A nanobody against a helix-turn-helix regulator from Allomuricauda

The target was a helix-turn-helix transcriptional regulator from Allomuricauda, possibly just one domain of the protein.

Target sequence: MADKRSIETFQDVATYLKEWRKGNNISQEEFSRFAKVQRTWYSKIERGQAENITLNSLLKLLNEMGCELVIKDTHA

The binder was a nanobody (VHH) of 114 residues, numbered here sequentially along the chain rather than by an antibody scheme.

Starting design: QVQLVESGGGLVQAGGSLRLSCAASGSISSKSIRGWYRQAPGKQRELVAAISASGNTYYADSVKGRFTLSRDNAKNTVYLQMNSLKPEDTAVYYCNVFDGEFYWGQGTQVTVSS

Here is the predicted structure of the unmutated complex.
């Protein structure tokens, strides 16, 4: 059963990552080592501070988490 | 529905080696994140090792250089090779998987005698 989420803002991505981290009971430090990112950079993501987040860096992080972004045509 | 079965635990002398296995049954993505945790009596559970969808690994400082996590996606199984075991590695080892939800195994006992 795949977990799919509608993304309206950057905060929706941040919430998903935080849920994963907290559900797995690991710290931001441990998560950052796992995902091979800097802890301070990741901490900004979880706080919703996206001013220096590129799409490429976000996609790289999501791929490490086994996630992908899907563009869906909603012309129903 | 996912079920996780750990195996390979047991009693071993300090300096010895064990290989833990965690087989997953049910539908689970080959991109799922897999991890191993351990808990000694009276202590908090700690993350020991994890492997990402791309194969990146994380190891706790206390096991780095001694433990190696690998995965076999064809068998839906992850392995934790534990070398140079110490008495402080004694704990129940749990595997988990995250695939939209968290799934946990029942645990396998590892006891390292001095």
């Amino acid at each position: 059963m795949a977990d799919k989420r509608s993304i309206e803002t950057f905060q929706d991505v941040a919430t998903y990552l935080k849920e994963w981290r907290k559900g797995n009971n690991i710290s931001q430090e441990e998560f950052s080592r796992f995902a091979k990112v800097q802890r301070t950079w990741y901490s900004k993501i979880e706080r919703g501070q996206a001013e220096n987040i590129t799409l490429n860096s976000l996609l790289k992080l999501l791929n490490e988490m086994g996630c992908e972004l899907v563009i869906k045509d909603t012309h129903a | 529905q996912v079920q996780l079965v750990e195996s390979g635990g047991g009693l071993v002398q300090a300096g010895g080696s064990l290989r833990l296995s965690c087989a997953a049954s049910g539908s689970i993505s080959s991109k799922s994140i897999r991890g191993w945790y351990r808990q000694a009596p009276g202590k908090q559970r700690e993350l020991v090792a994890a492997i990402s969808a791309s194969g990146n690994t994380y190891y706790a400082d206390s096991v780095k250089g001694r433990f190696t996590l690998s995965r076999d996606n064809a068998k839906n199984t992850v392995y934790l090779q534990m070398n140079s075991l110490k008495p402080e590695d004694t704990a129940v080892y749990y595997c988990n998987v995250f695939d939209g939800e968290f799934y946990w195994g029942q645990g396998t006992q590892v006891t390292v005698s001095s």

All structures and binding outcomes described here were computed, and none was measured. The starting design had no reliably predicted placement on the target. Each new design was made from the best one so far, called the working design, and compared with it.

Design 1. The edit K31→N, in the binder's CDR1, was predicted to be neutral. It replaced a long, positively charged side chain with a short, uncharged amide. The nanobody lacked a dependable pose with either residue, so there were no contacts to compare. The starting sequence remained the working design.

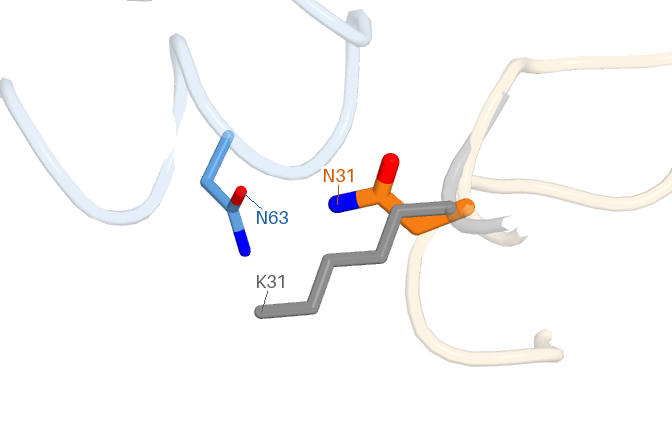
K31→N near target N63, with the old binder laid onto the new pose and, as in all close-ups, the old side chain gray, the new one orange and target residues blue. These views use one predicted model apiece and draw its polar contacts as dashes; the description keeps to bonds found in a majority of the models.

Design 2. With I33→H, also in CDR1, the modelled interaction stayed about the same. A branched hydrocarbon gave way to a polar ring capable of hydrogen bonding, but the binder's position was still uncertain. The edit was not kept.

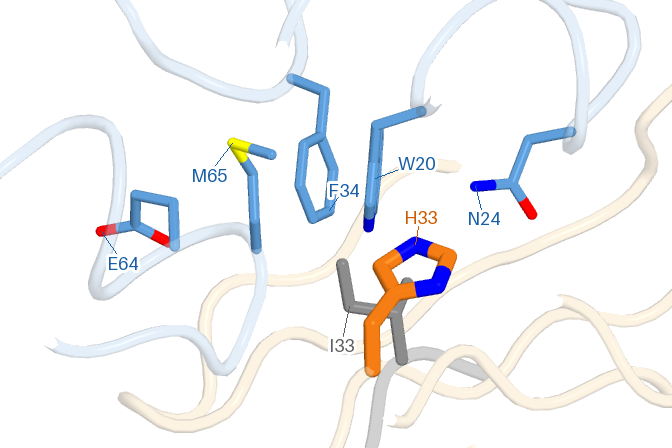
I33→H with target W20, N24, F34, E64 and M65.

Design 3. The neighbouring CDR1 edit S32→I was expected to leave affinity essentially unchanged. Exchanging a small hydroxyl side chain for a larger hydrophobic one did not settle the nanobody on the target, and serine stayed.

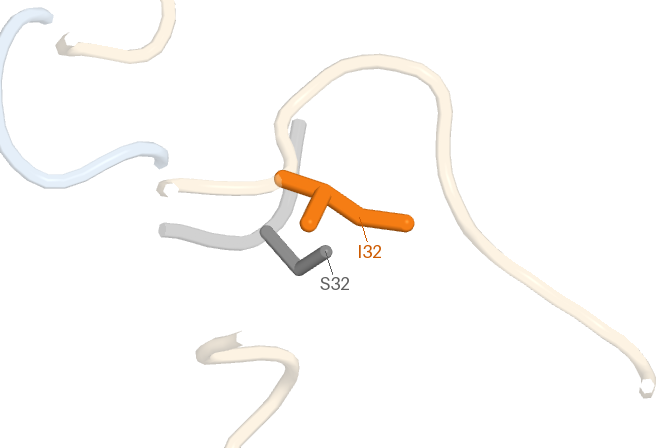
S32→I, with no target residue close enough to be drawn.

Design 4. I33→L in CDR1 and G100→H in CDR3 were together predicted to be neutral. The first reshaped a hydrophobic side chain, while the second added a ring where there had been no side chain. With no trustworthy pose before or after, this said little about what either position preferred. Neither edit was carried forward.

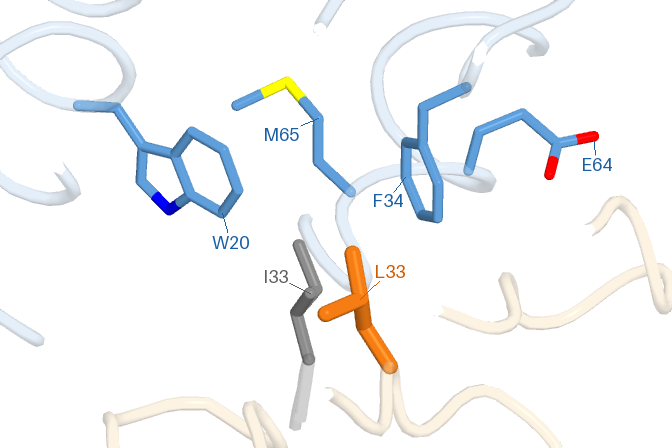
I33→L with target W20, F34, E64 and M65.

Design 5. S52→N in CDR2, combined with F102→R in CDR3, was expected to enhance affinity. The nanobody now took up a pose that could be interpreted. Its N52 lay against target F34 and hydrogen bonded to the backbone of target F34 and E64, as well as to the E64 side chain. Binder R102 only grazed target W20.

An asparagine amide can both donate and accept hydrogen bonds, which may have helped it link these separate stretches of the target. The contacts pointed toward N52, but this comparison could not divide the credit between the edits. Both entered the working design.

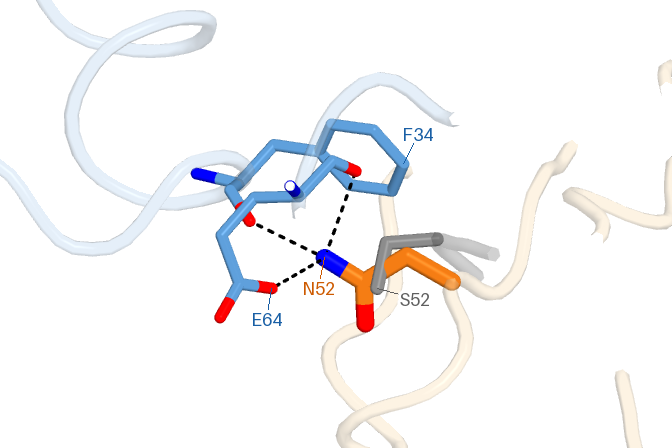
S52→N with target F34 and E64.

Design 6. After Y58→N in CDR2, the modelled interaction got weaker. The tyrosine had rested against target I26, E30 and F34, and with asparagine the pose became uncertain again. Target I26 and F34 offer nonpolar surface, which a short polar amide probably covered less well than an aromatic ring. Y58 was retained.

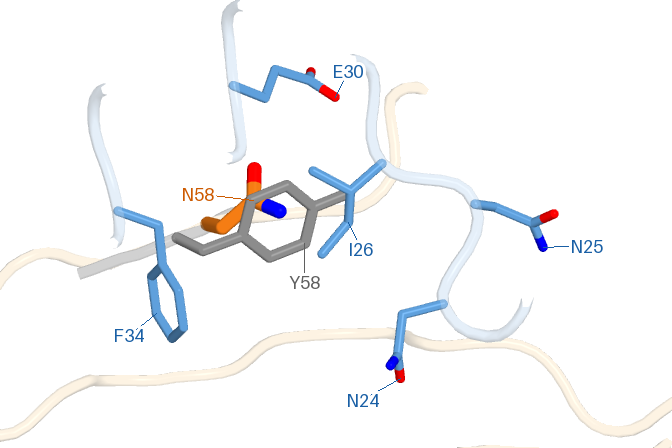
Y58→N with target N24, N25, I26, E30 and F34.

Design 7. The pair S54→Y in CDR2 and G100→W in CDR3 was predicted to be deleterious. In the working design, binder S54 hydrogen bonded to target E64, and binder G100 lightly brushed target A2 and G66. The variant had no dependable pose. Both edits put large rings in place of very small residues, so crowding was a plausible cause, as was loss of the serine's hydrogen bond. Neither edit could be singled out, and both were dropped.

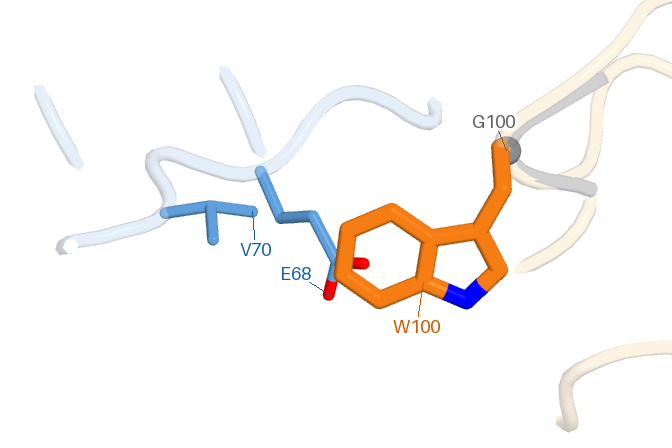
G100→W with target E68 and V70, the variant laid onto the earlier design's pose.

Design 8. Y58→Q in CDR2 with E101→D in CDR3 was expected to reduce affinity. Binder Y58 had covered target I26, E30 and F34, while binder E101 had leaned on target A2. After the edits, the nanobody could no longer be placed with confidence. The result fitted the idea that a polar amide suited position 58 poorly, although shortening the acidic side chain at 101 may also have contributed. The working design was unchanged.

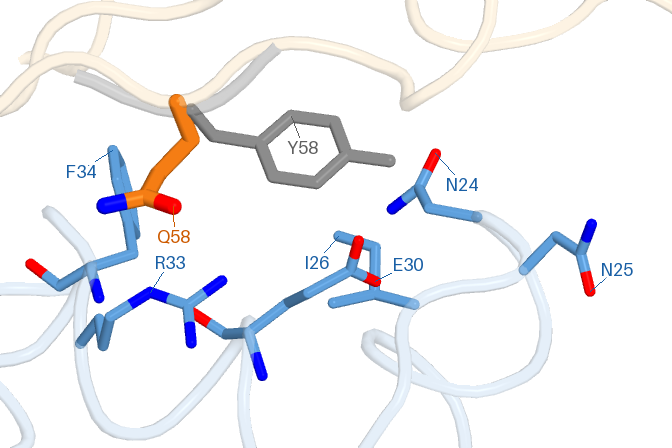
Y58→Q with target N24, N25, I26, E30, R33 and F34, the variant laid onto the earlier design's pose.

Design 9. With N52→D in CDR2 and F98→L in CDR3, the modelled interaction got much weaker. The defined pose disappeared, along with the hydrogen bonds from binder N52 to target F34 and E64 and the packing of binder F98 against target G66 and C67.

Aspartate has nearly the shape of asparagine, but its charged form cannot donate a hydrogen bond, and it would have brought negative charge close to target E64. Leucine, meanwhile, lacks the broad face of phenylalanine. Either change could have been costly, and neither was kept.

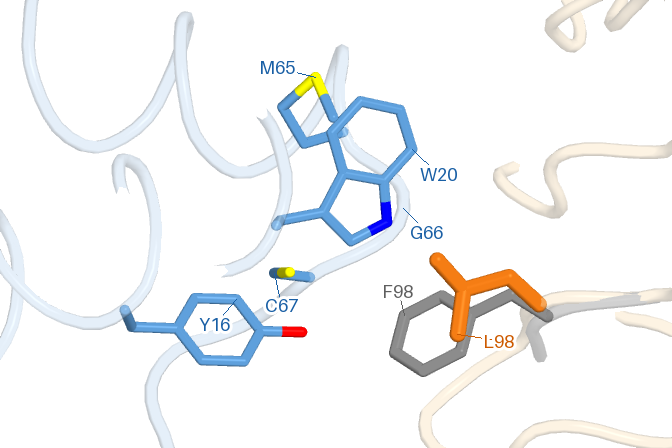
F98→L with target Y16, W20, M65, G66 and C67, the variant laid onto the earlier design's pose.

Design 10. Y58→L in CDR2 together with D99→T in CDR3 was predicted to be beneficial. Where the tyrosine had touched target I26, E30 and F34, the leucine packed against W20, I26 and F34, a more uniformly hydrophobic set of neighbours. Binder framework residue L47 also came to rest on target I26. Binder D99 had made no consistent contact, and T99 only skimmed target G66.

Position 58 therefore seemed to need nonpolar bulk, though not necessarily a ring. Removing the charge at 99 might have helped too, since the edits were not tested apart. Both were carried into the working design.

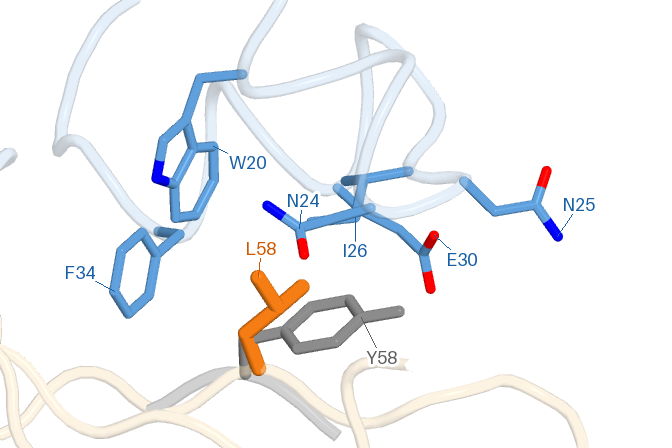
Y58→L with target W20, N24, N25, I26, E30 and F34.

Design 11. The CDR2 edit L58→G was expected to reduce affinity sharply. It removed the side chain that had lain against target W20, I26 and F34, and no reliable pose remained. Glycine also makes a backbone more flexible, but taken with the earlier amide variants, the simplest inference was that this patch needed hydrophobic cover. Leucine stayed.

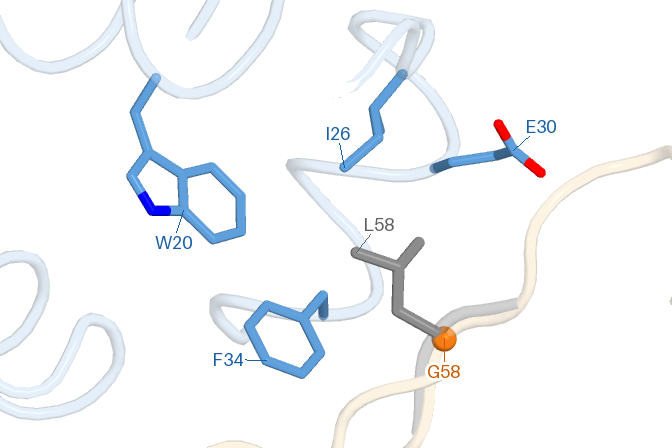
L58→G with target W20, I26, E30 and F34, the variant laid onto the earlier design's pose.

Design 12. K31→N in CDR1 was tried again, and the modelled interaction got stronger. The lysine had packed against target N63 and hydrogen bonded to it. Asparagine preserved those contacts while adding packing against target G66 and a hydrogen bond to the backbone of target C67. Nearby, binder F98 packed on target G66, and binder G100 formed a backbone-to-backbone hydrogen bond with that same glycine.

The shorter amide may have let the binder sit closer to this target loop. The same edit had been neutral in design 1, presumably because a local improvement counted for little before the nanobody had a settled pose. N31 joined the working design.

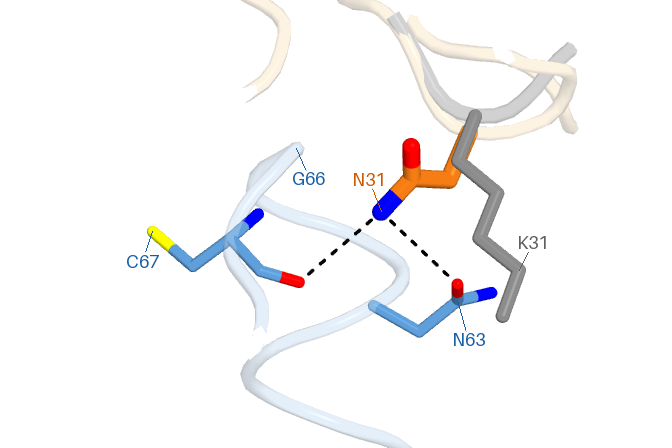
K31→N with target N63, G66 and C67.

Design 13. N52→S, which restored the original CDR2 residue, was predicted to be strongly deleterious. The local contacts did not explain this: like asparagine, serine packed on target F34 and hydrogen bonded to its backbone and to target E64. The backbone of binder S54 even gained a hydrogen bond to target E64.

The losses appeared in CDR1, where binder N31 gave up its hydrogen bond to target N63 and its packing on N63 and G66. Perhaps the shorter serine reached its partners only by shifting the whole nanobody. N52 was retained.

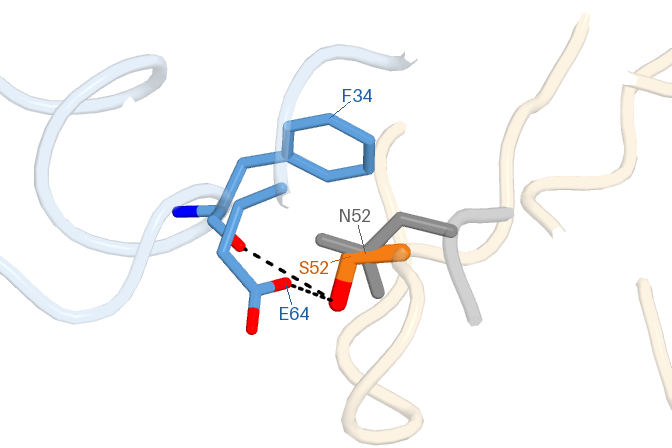
N52→S with target F34 and E64.

Design 14. The CDR3 edit R102→Y was expected to enhance affinity. In the working design, the arginine had packed against target D3 and formed a salt bridge with it. Tyrosine instead hydrogen bonded to target W20 and N24, both in helical structure. Binder framework residue Y37 gained packing on target N24, and the backbone of binder G100 hydrogen bonded to target Y16. Binder F98 moved from target G66 and C67 onto W20.

A salt bridge near a potentially mobile chain end may have been worth less than these contacts with the folded body of the target. This became the working design.

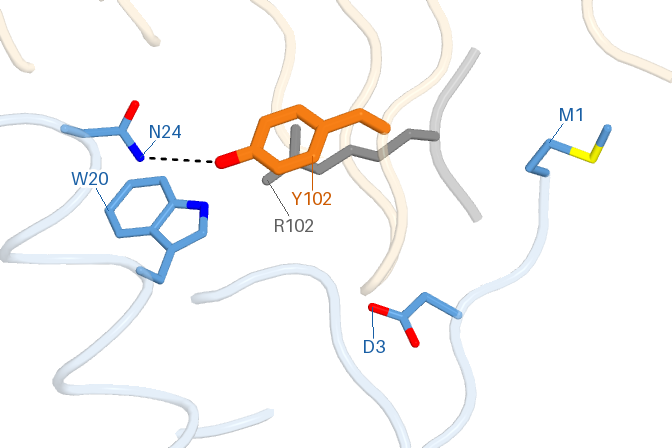
R102→Y with target M1, D3, W20 and N24.

Design 15. With N31→T in CDR1 and F98→W in CDR3, the modelled interaction became far weaker. Binder N31 had hydrogen bonded to target N63 and to the backbone of N63 and C67, while packing on N63 and G66. Threonine made only a glancing contact with G66. The tryptophan extended beyond the phenylalanine's partner, target W20, to reach Y16 and E19.

Elsewhere, binder N56 lost its packing on target F34, binder L58 left target W20, and binder G100 lost its backbone hydrogen bond with target G66. The larger ring may have displaced the binder, the missing amide may have loosened it, or both. Both edits were discarded.

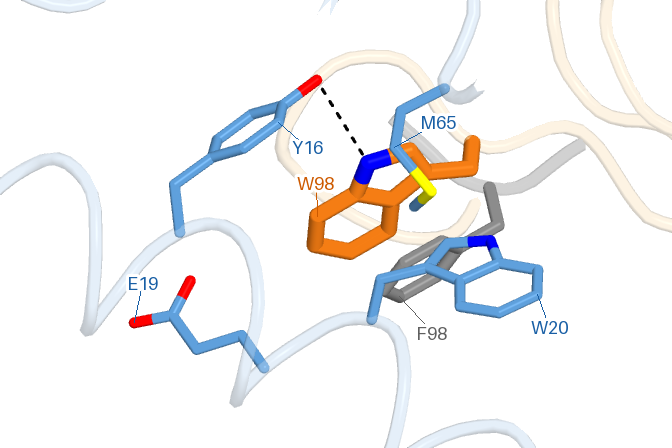
F98→W with target Y16, E19, W20 and M65, the old binder laid onto the new pose.

Design 16. N52→S in CDR2, now in the presence of Y102, was predicted to be deleterious. Serine still lay against target F34, but it lacked the asparagine's hydrogen bonds to the F34 backbone and to target E64. New packing between binder F98 and target C67 apparently did not compensate. Serine had thus fared worse in both backgrounds, consistent with the longer amide spanning this site more comfortably. The edit was not kept.

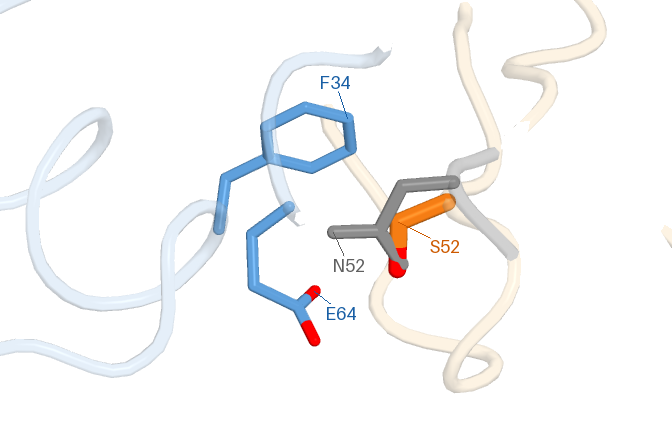
N52→S with target F34 and E64.

Design 14 was the best overall. Relative to the start, it carried K31→N, S52→N, Y58→L, D99→T and F102→Y, the last by way of arginine. Its predicted binding was far better than that of the starting design, although the modelled interface reached only moderate confidence.

Final design: QVQLVESGGGLVQAGGSLRLSCAASGSISSNSIRGWYRQAPGKQRELVAAINASGNTLYADSVKGRFTLSRDNAKNTVYLQMNSLKPEDTAVYYCNVFTGEYYWGQGTQVTVSS

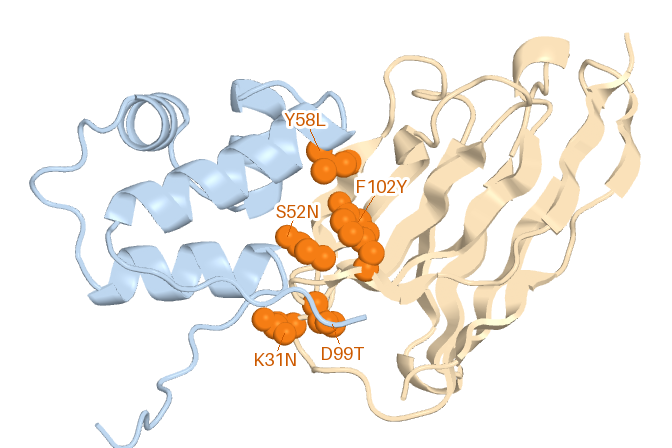
The whole final complex, with the target pale blue, the binder pale orange and side chains that differ from the start as orange spheres.

The predictions favored a binder that covered the target's hydrophobic W20, I26 and F34 and surrounded that patch with uncharged hydrogen-bonding groups. Position 58 called for a substantial nonpolar side chain, with leucine in the best design. Binder I33, L47 and F98 added packing on target F34 and M65, N24 and I26, and W20, respectively.

Around this core, the predictions favored asparagine at binder position 52, linking target F34 and E64, and at 31, engaging target N63 and the G66–C67 loop. At 102, tyrosine directed toward target W20 and N24 was preferred to arginine paired with D3. Binder S54 and N56 supplied polar contacts around target F34, K36 and E64, while the G100 backbone bonded to target Y16 and G66. These three residues were never edited alone, so their individual importance remained uncertain.

The clearest edits to avoid, on these predictions, were glycine or asparagine at 58 and serine at 52. Glutamine at 58, aspartate at 52, threonine at 31, large rings at 54 and 100, aspartate at 101, and leucine or tryptophan at 98 also warranted caution, though each reduced predicted affinity only as part of a pair.